The target was a DUF5615 family PIN-like protein.

Target sequence: MKLLFDANLSPRLVDKLLDLFPDSIHLFDLPLPRKAPDQVIWSYAKHNGYSIITTDGDDYPPLTRRYGPPPQVILLESWRYPTKLALELIRANAILIAEFSATSGGLLILRA

Starting minibinder sequence: NKLLEKLKKLYEKKKRAYEKEGKKKGISLKEFLIIKAAEFFEIVKSYGDKEIEDKLFSFFNQDENFEKFLKEVLQ

The two are predicted to dock like this:
Amino acid sequence: MKLLFDANLSPRLVDKLLDLFPDSIHLFDLPLPRKAPDQVIWSYAKHNGYSIITTDGDDYPPLTRRYGPPPQVILLESWRYPTKLALELIRANAILIAEFSATSGGLLILRA
Amino acid sequence: NKLLEKLKKLYEKKKRAYEKEGKKKGISLKEFLIIKAAEFFEIVKSYGDKEIEDKLFSFFNQDENFEKFLKEVLQ
Repeated sequence: MKLLFDANLSPRLVDKLLDLFPDSIHLFDLPLPRKAPDQVIWSYAKHNGYSIITTDGDDYPPLTRRYGPPPQVILLESWRYPTKLALELIRANAILIAEFSATSGGLLILRA
Repeated sequence: NKLLEKLKKLYEKKKRAYEKEGKKKGISLKEFLIIKAAEFFEIVKSYGDKEIEDKLFSFFNQDENFEKFLKEVLQ
């Protein structure tokens, strides 16, 4: 499972999660404009085999709900979005994420 | 017609760019167009037609060629 980290998540998460998600990428490192529409980013993830991880429930979750996975979407719901909290939440749920990746489900919500 | 001409010109420009650089990188024309898709969305959004914008999005997430999309936009 390879992740595409949304702009609101730190690019450092890619390096900090190499042991679990070694082929992941941050949105800023894609060959896309930084202001590319959500539809373009979603389509890119679909065609390149990424699952999208985001903190915003209004950007990618509705697209996957309407058009179905792939791509699957992982939504981080937390009181704050510092990198340390996001890293801890992702690591604490690594088994749940792996189980989700094997399903036909479109959305996984992680809460601190 | 004016939207069609803008989209055709941009598409032909991207096809030429694909042959020059994208094909050598081993990616498909479809993936190359996705990488360049923001320009297509900018043109379509400038006309303010949400239905056509949704059709453009459907093109990028389905296995259809761009010429079929252009026919649907104008028919």

All structures and binding changes below were predicted by a computational model, not measured.

## Mutant 1: F41Y

For F41Y, the predicted binding verdict was strongly favorable. The starting binder had no reliable placement on the target, whereas the mutant docked with Y41, in its second helix, against target P37, Q39 and V40. Tyrosine keeps the aromatic ring and adds a hydroxyl, which may suit a patch that mixes nonpolar side chains with a polar amide, although no hydrogen bond appeared to explain the gain. This mutant became the parent sequence.

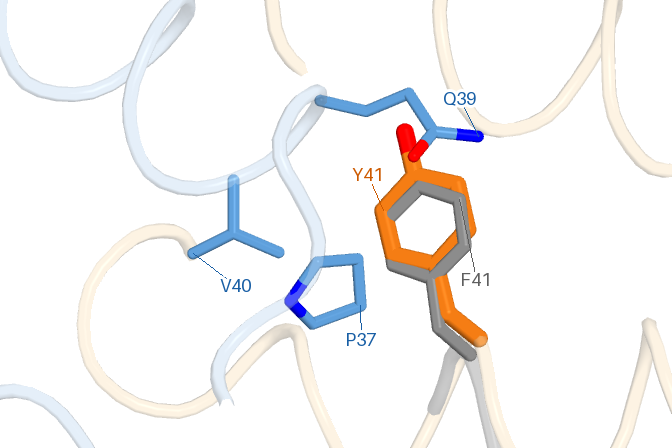
F41Y, with the old side chain in gray, the new one in orange, and target P37, Q39 and V40 in blue. Here and below, any dashes link polar atoms that lie close in one sampled model; the text counts only contacts that most of the models share.

## Mutant 2: D54E

D54E made essentially no difference to predicted complex formation. In helix 3 of the binder, D54 had only grazed target R66 and Y67, and the longer glutamate reached R66 to form a salt bridge. Such a pair may gain little when it has to compete with water. The parent sequence was kept.

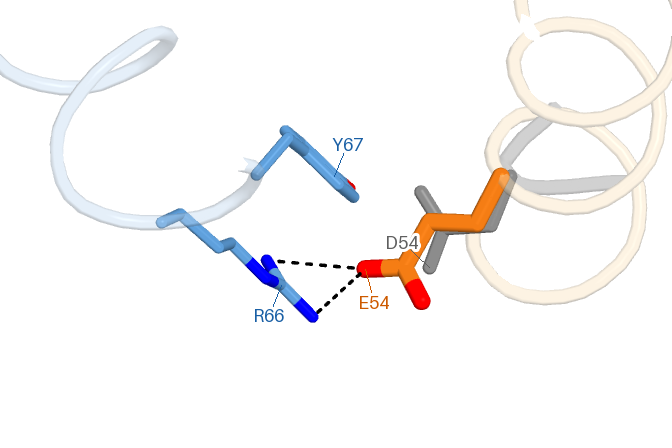
D54E beside target R66 and Y67.

## Mutant 3: I34M/Y41H/K45H/F60S

Once the binder acquired I34M/Y41H/K45H/F60S, the modelled complex was less stable. It also adopted a different arrangement. In binder helix 2, residue 34 left target S43, Y44 and H47 for R80, and residue 41 left P37, Q39 and V40 for the stretch from N8 to P11. Binder K45 had skimmed target P37 and Q39, while H45 lay against P11 and F28 and hydrogen-bonded to D29. In helix 3, residue 60 traded a faint contact with target S43 for equally faint ones with T83 and K84. No single substitution could be blamed, and none was kept.

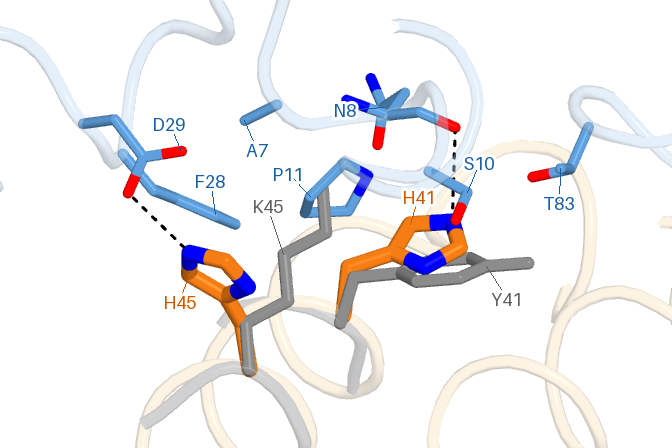
Y41H and K45H, with the old binder laid onto the new pose, near target N8, S10, P11, F28 and D29.

## Mutant 4: N61Y

The substitution N61Y was made, and the predicted outcome was a steep decline in binding. Binder N61, in helix 3, had rested against target W42, S43 and K46 and hydrogen-bonded to S43. The mutant could not be placed with confidence. Probably the large ring did not fit where a compact amide had supplied both packing and a polar bond. N61 stayed.

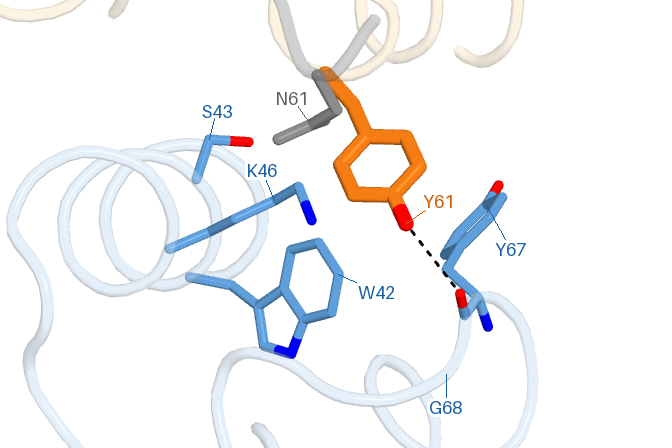
N61Y among target W42, S43, K46 and Y67.

## Mutant 5: I35L/A37I/D54N/N61D

For I35L/A37I/D54N/N61D, the computed verdict on binding was strongly unfavorable, and no dependable pose remained. In the parent sequence, I35 had met target P31 and Y44, and A37 had met V40, both from helix 2. In helix 3, D54 had brushed target R66 and Y67, and N61 had bonded to S43. Crowding at position 37 or a charge at the packed position 61 might have been responsible, but the effects could not be separated. The set was dropped.

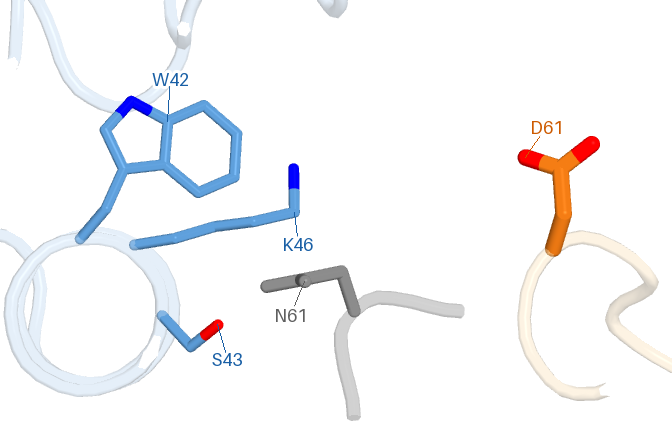
N61D, with the mutant laid onto the earlier pose, beside target W42, S43 and K46.

## Mutant 6: I34T

The consequence of I34T for complex formation was a large predicted loss. Binder I34, in helix 2, had nestled against target S43, Y44 and H47; with threonine, the binder found no convincing position. Threonine branches like isoleucine but is smaller and polar, suggesting that these target rings needed more hydrophobic surface to lie against. I34 was retained.

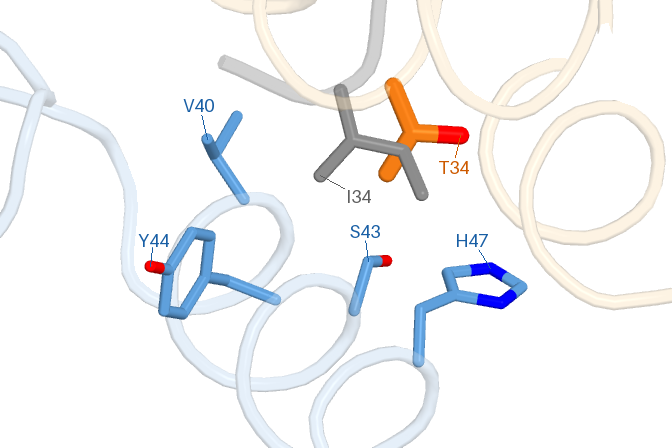
I34T facing target V40, S43, Y44 and H47.

## Mutant 7: K30L/I35F/A38R/F57W

With K30L/I35F/A38R/F57W in the binder, the complex was expected to be much less stable, and its geometry became uncertain. In binder helix 2, K30 had made no lasting contact, I35 had touched target P31 and Y44, and A38 had sat at the fringe of P33, P37 and V40. F57, in helix 3, had fitted among target Q39, W42, L63 and Y67. Three substitutions added bulk facing the target, so crowding was plausible, though none was tested alone. The parent sequence stood.

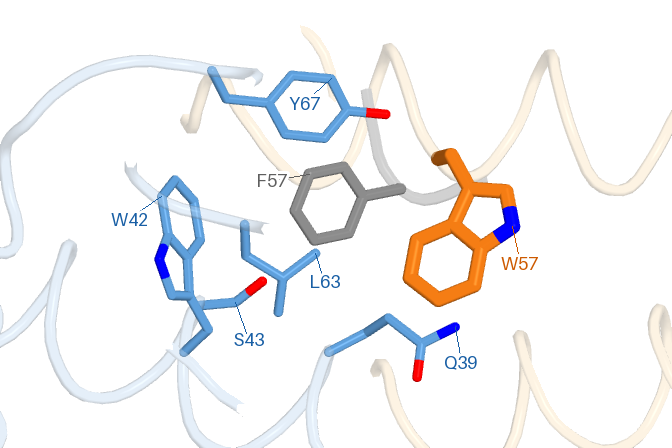
F57W, with the mutant laid onto the earlier pose, among target Q39, W42, L63 and Y67.

## Mutant 8: I35L

I35L was introduced alone, and the outcome was an improvement in predicted binding. Binder I35 had contacted target P31 and Y44, while L35 kept only Y44. Farther along helix 2, K45 now settled against target P37. Leucine is similarly hydrophobic but branches farther from the backbone, which may have let the helix seat better; its own contacts did not explain the gain. This became the parent sequence, showing that the result of mutant 5 had not been a verdict on each of its parts.

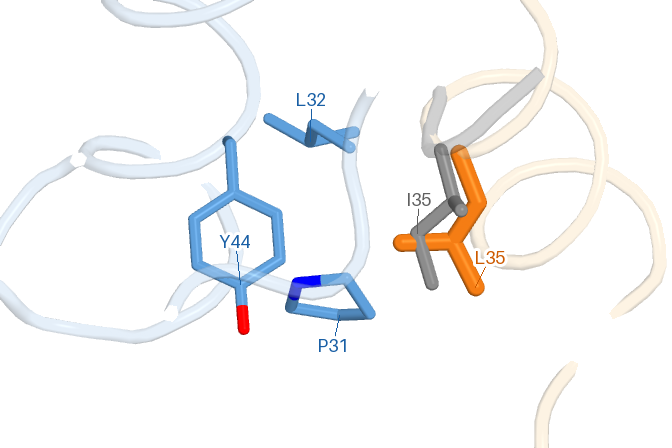
I35L next to target P31, L32 and Y44.

## Mutant 9: K9E/D49S/D54E/Q62N

For K9E/D49S/D54E/Q62N, the modelled binding verdict was favorable. Binder position 9, in helix 1, and loop positions 49 and 62 had no persistent target contact before or after. By this stage D54 already formed a salt bridge with target R66, and E54 preserved it. The contacts therefore left the gain unexplained, and D54E alone had been neutral in an earlier background. All four substitutions entered the parent sequence.

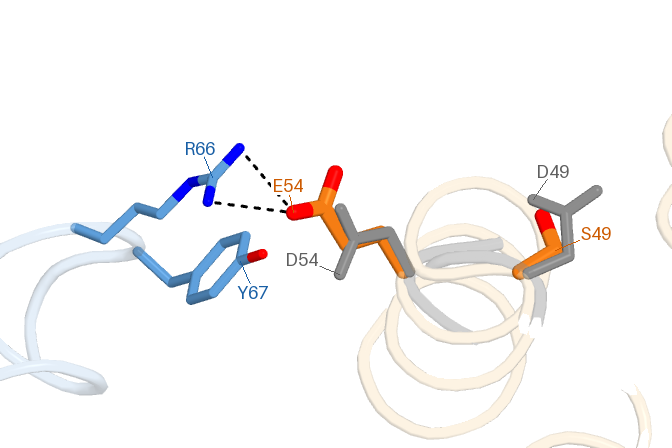
D54E and D49S, shown with target R66 and Y67.

## Mutant 10: E53R

E53R brought a large loss in computed complex formation. Binder E53, in helix 3, had hydrogen-bonded to target Q39, and the mutant had no well-defined binding mode. Arginine replaced a hydrogen-bond acceptor with a longer, positively charged donor, which probably could not engage the amide in the same way. E53 was kept.

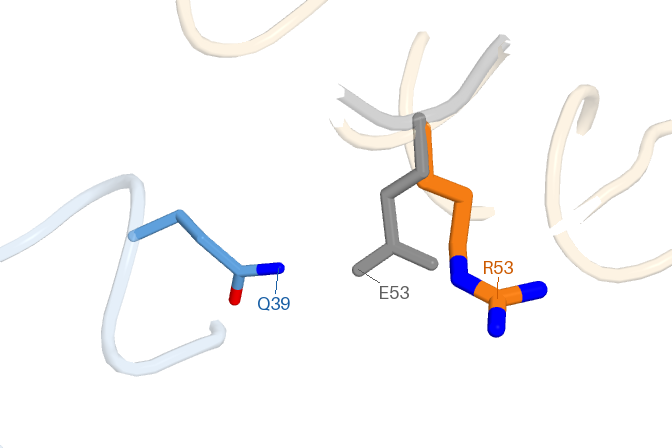
E53R, with the mutant laid onto the earlier pose, beside target Q39.

## Mutant 11: F57L

When the binder took on F57L, the predicted complex was far less stable. The ring of F57 had reached from helix 3 to target Q39, W42, L63 and Y67, and without it no reliable pose emerged. Leucine is hydrophobic but lacks the broad, flat face that apparently suited this partly aromatic site. The substitution was discarded.

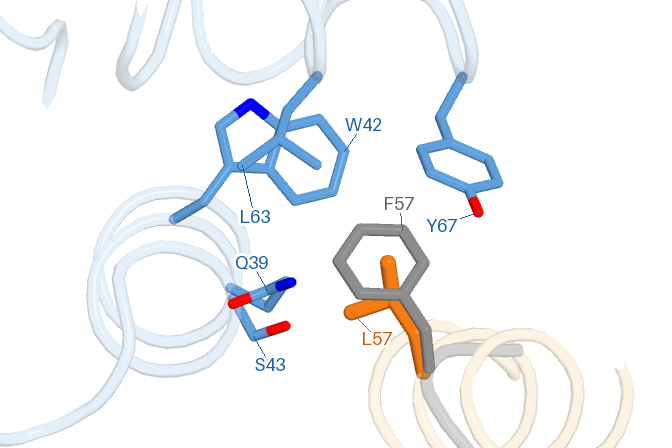
F57L among target Q39, W42, L63 and Y67.

## Mutant 12: Y41T

The binder received Y41T, and the outcome was a sharp decline in expected binding. Y41 had spanned target P37, Q39 and V40 from helix 2, whereas the mutant could not be docked convincingly. Threonine also carries a hydroxyl, but it was presumably too short to cover this patch. Y41 remained.

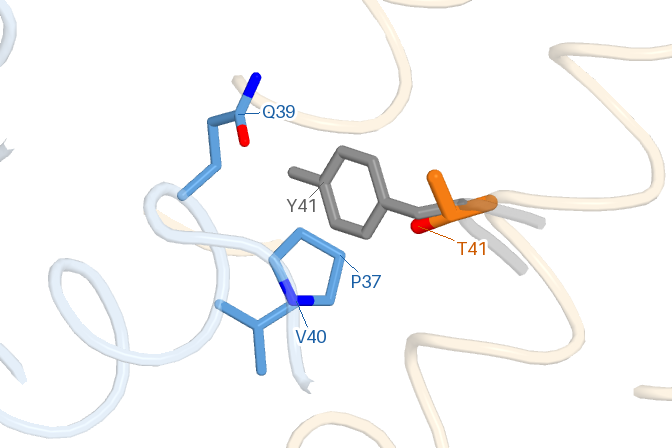
Y41T opposite target P37, Q39 and V40.

## Mutant 13: A38S/E53D/E54V/F57Y

The predicted binding verdict on A38S/E53D/E54V/F57Y was strongly unfavorable, with no trustworthy placement. Binder A38 had only skirted target P33, P37 and V40. The helix 3 substitutions shortened the hydrogen-bond partner of target Q39, removed the charge paired with R66, and added a hydroxyl to the ring beside W42, L63 and Y67. Any of these could have contributed, and none was carried forward.

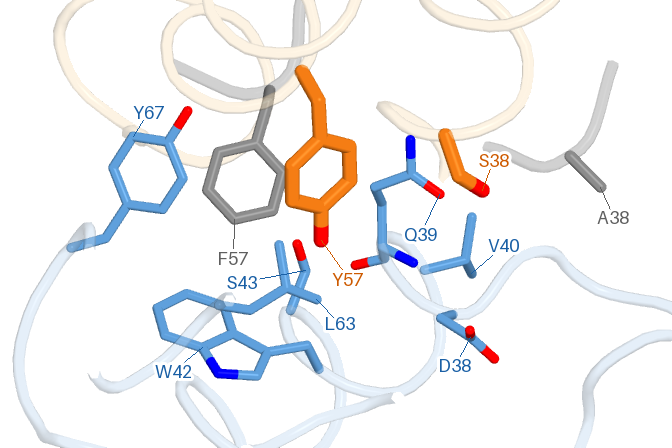
F57Y and A38S, with the mutant laid onto the earlier pose, near target Q39, V40, W42, L63 and Y67.

## Mutant 14: F57I

The consequence of F57I was a large loss in modelled complex formation. As with leucine, replacing the helix 3 ring that had lain among target Q39, W42, L63 and Y67 left the pose unresolved. Two aliphatic replacements now suggested that hydrophobicity alone was insufficient and that size or aromatic shape mattered. F57 stayed.

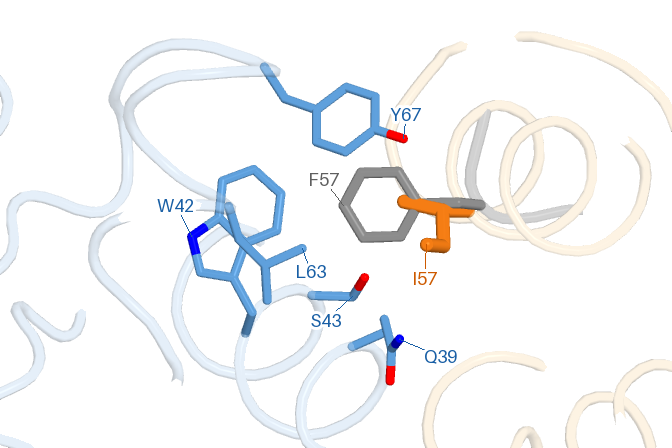
F57I surrounded by target Q39, W42, L63 and Y67.

## Mutant 15: Y41H

With Y41H, the complex was predicted to be much less stable. A pose survived, but binder H41 only brushed target Q39 and V40 and no longer reached P37. Elsewhere, binder K45 lost target P37, E53 lost its hydrogen bond to target Q39, and F57 lost target L63. The smaller, more polar ring seemed to loosen both contacting helices, implying that tyrosine helped position the wider interface. The parent sequence was unchanged.

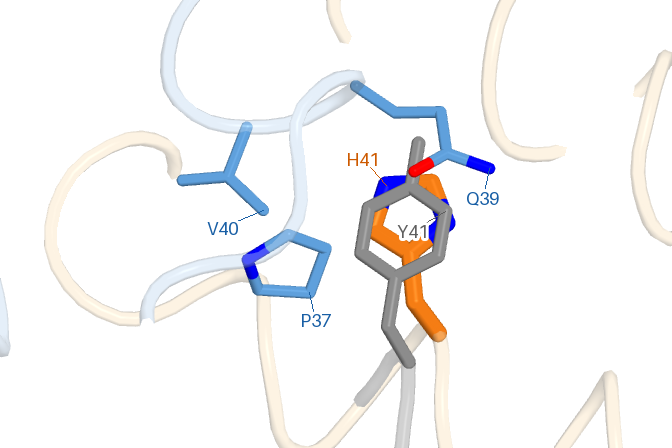
Y41H beside target P37, Q39 and V40.

## Mutant 16: L35K

L35K was introduced, and computed binding declined steeply. Binder L35, in helix 2, by now lay against target L32 and Y44; K35 contacted P31 and L32 but abandoned Y44. Binder N61 gained a backbone hydrogen bond to target K46 while losing its packing against W42. Both isoleucine and leucine had reached Y44, so nonpolar cover for that ring probably mattered more than the new contacts. L35 was retained.

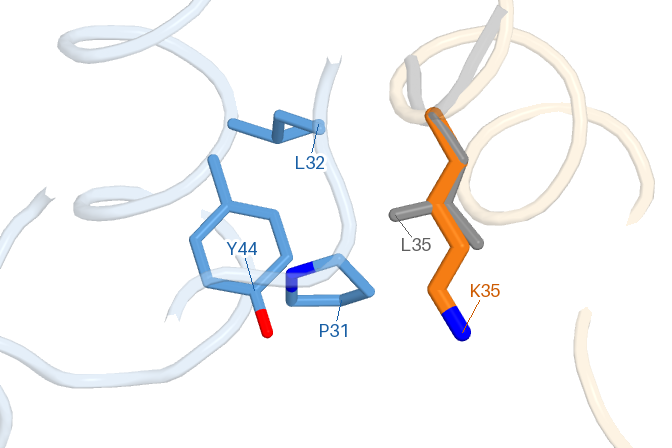
L35K near target P31, L32 and Y44.

## Mutant 17: K45W

For K45W, the verdict on predicted binding was strongly unfavorable. Binder K45, in helix 2, had leaned on target P37, and the mutant yielded no credible pose. Tryptophan often stacks well on proline, but here the rigid indole may have been too bulky, or the lysine's charge may have mattered. K45 was kept.

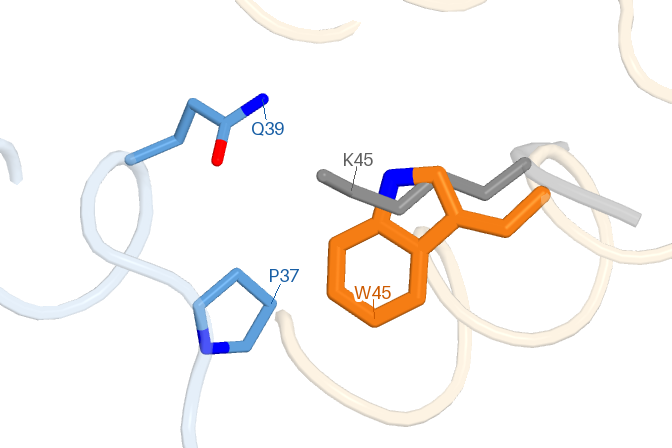
K45W, with the mutant laid onto the earlier pose, beside target P37 and Q39.

## Mutant 18: E31K/K45R/E53L/F57Y

E31K/K45R/E53L/F57Y led to a large predicted loss in complex formation, and the binder's position became uncertain. In binder helix 2, E31 had grazed target H47 and K45 had rested on P37. In helix 3, leucine could not reproduce the side-chain hydrogen bond from E53 to target Q39, and F57Y added a polar group to the ring near target W42, L63 and Y67. As in mutant 13, F57Y came with other substitutions, so its own effect stayed unknown. The set was not adopted.

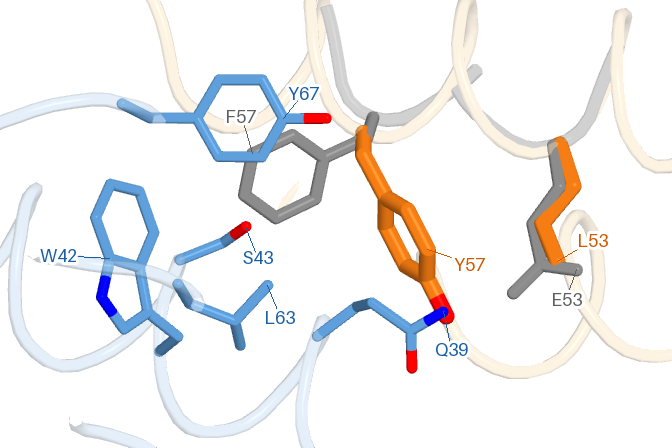
F57Y and E53L, with the mutant laid onto the earlier pose, near target Q39, W42, L63 and Y67.

## Final design

The best design was mutant 9, which carried K9E/I35L/F41Y/D49S/D54E/Q62N relative to the start. Its interface was modelled with confidence, and its predicted binding was far better than that of the starting binder.

Final sequence: NKLLEKLKELYEKKKRAYEKEGKKKGISLKEFLILKAAEFYEIVKSYGSKEIEEKLFSFFNNDENFEKFLKEVLQ

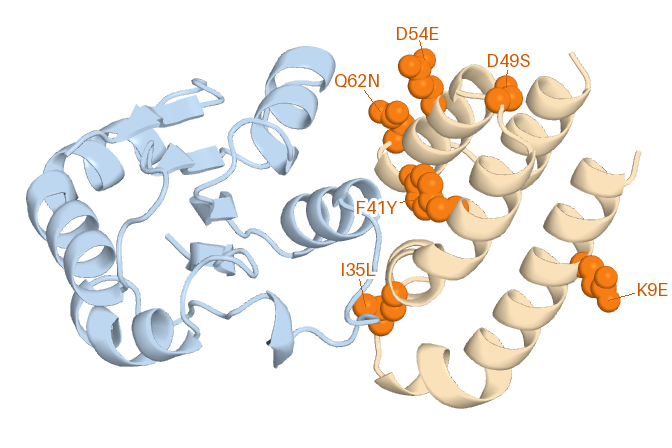
The whole final complex, with the target in pale blue, the binder in pale orange, and side chains that differ from the start as orange spheres.

## What the predictions favored

Binder helices 2 and 3 carried the interface. On helix 2, the predictions favored tyrosine at position 41 over target P37, Q39 and V40, where phenylalanine, histidine and threonine all fared far worse. They also favored aliphatic side chains against target Y44, namely isoleucine at 34 and leucine at 35. A small A37 on target V40 and a flexible K45 on target P37 completed this face.

On helix 3, they favored phenylalanine at 57 among target Q39, W42, L63 and Y67, glutamate at 53 to hydrogen-bond with target Q39, and a compact asparagine at 61 to bond with target S43. Either acidic residue at 54 could pair with target R66. Binder F60 added a backbone hydrogen bond to target H47, though its side chain was never tested alone.

The substitutions to avoid, according to the predictions, were a polar residue at 34, a positive charge at 35 or 53, smaller side chains at 41 or 57, and bulky aromatics at 45 or 61.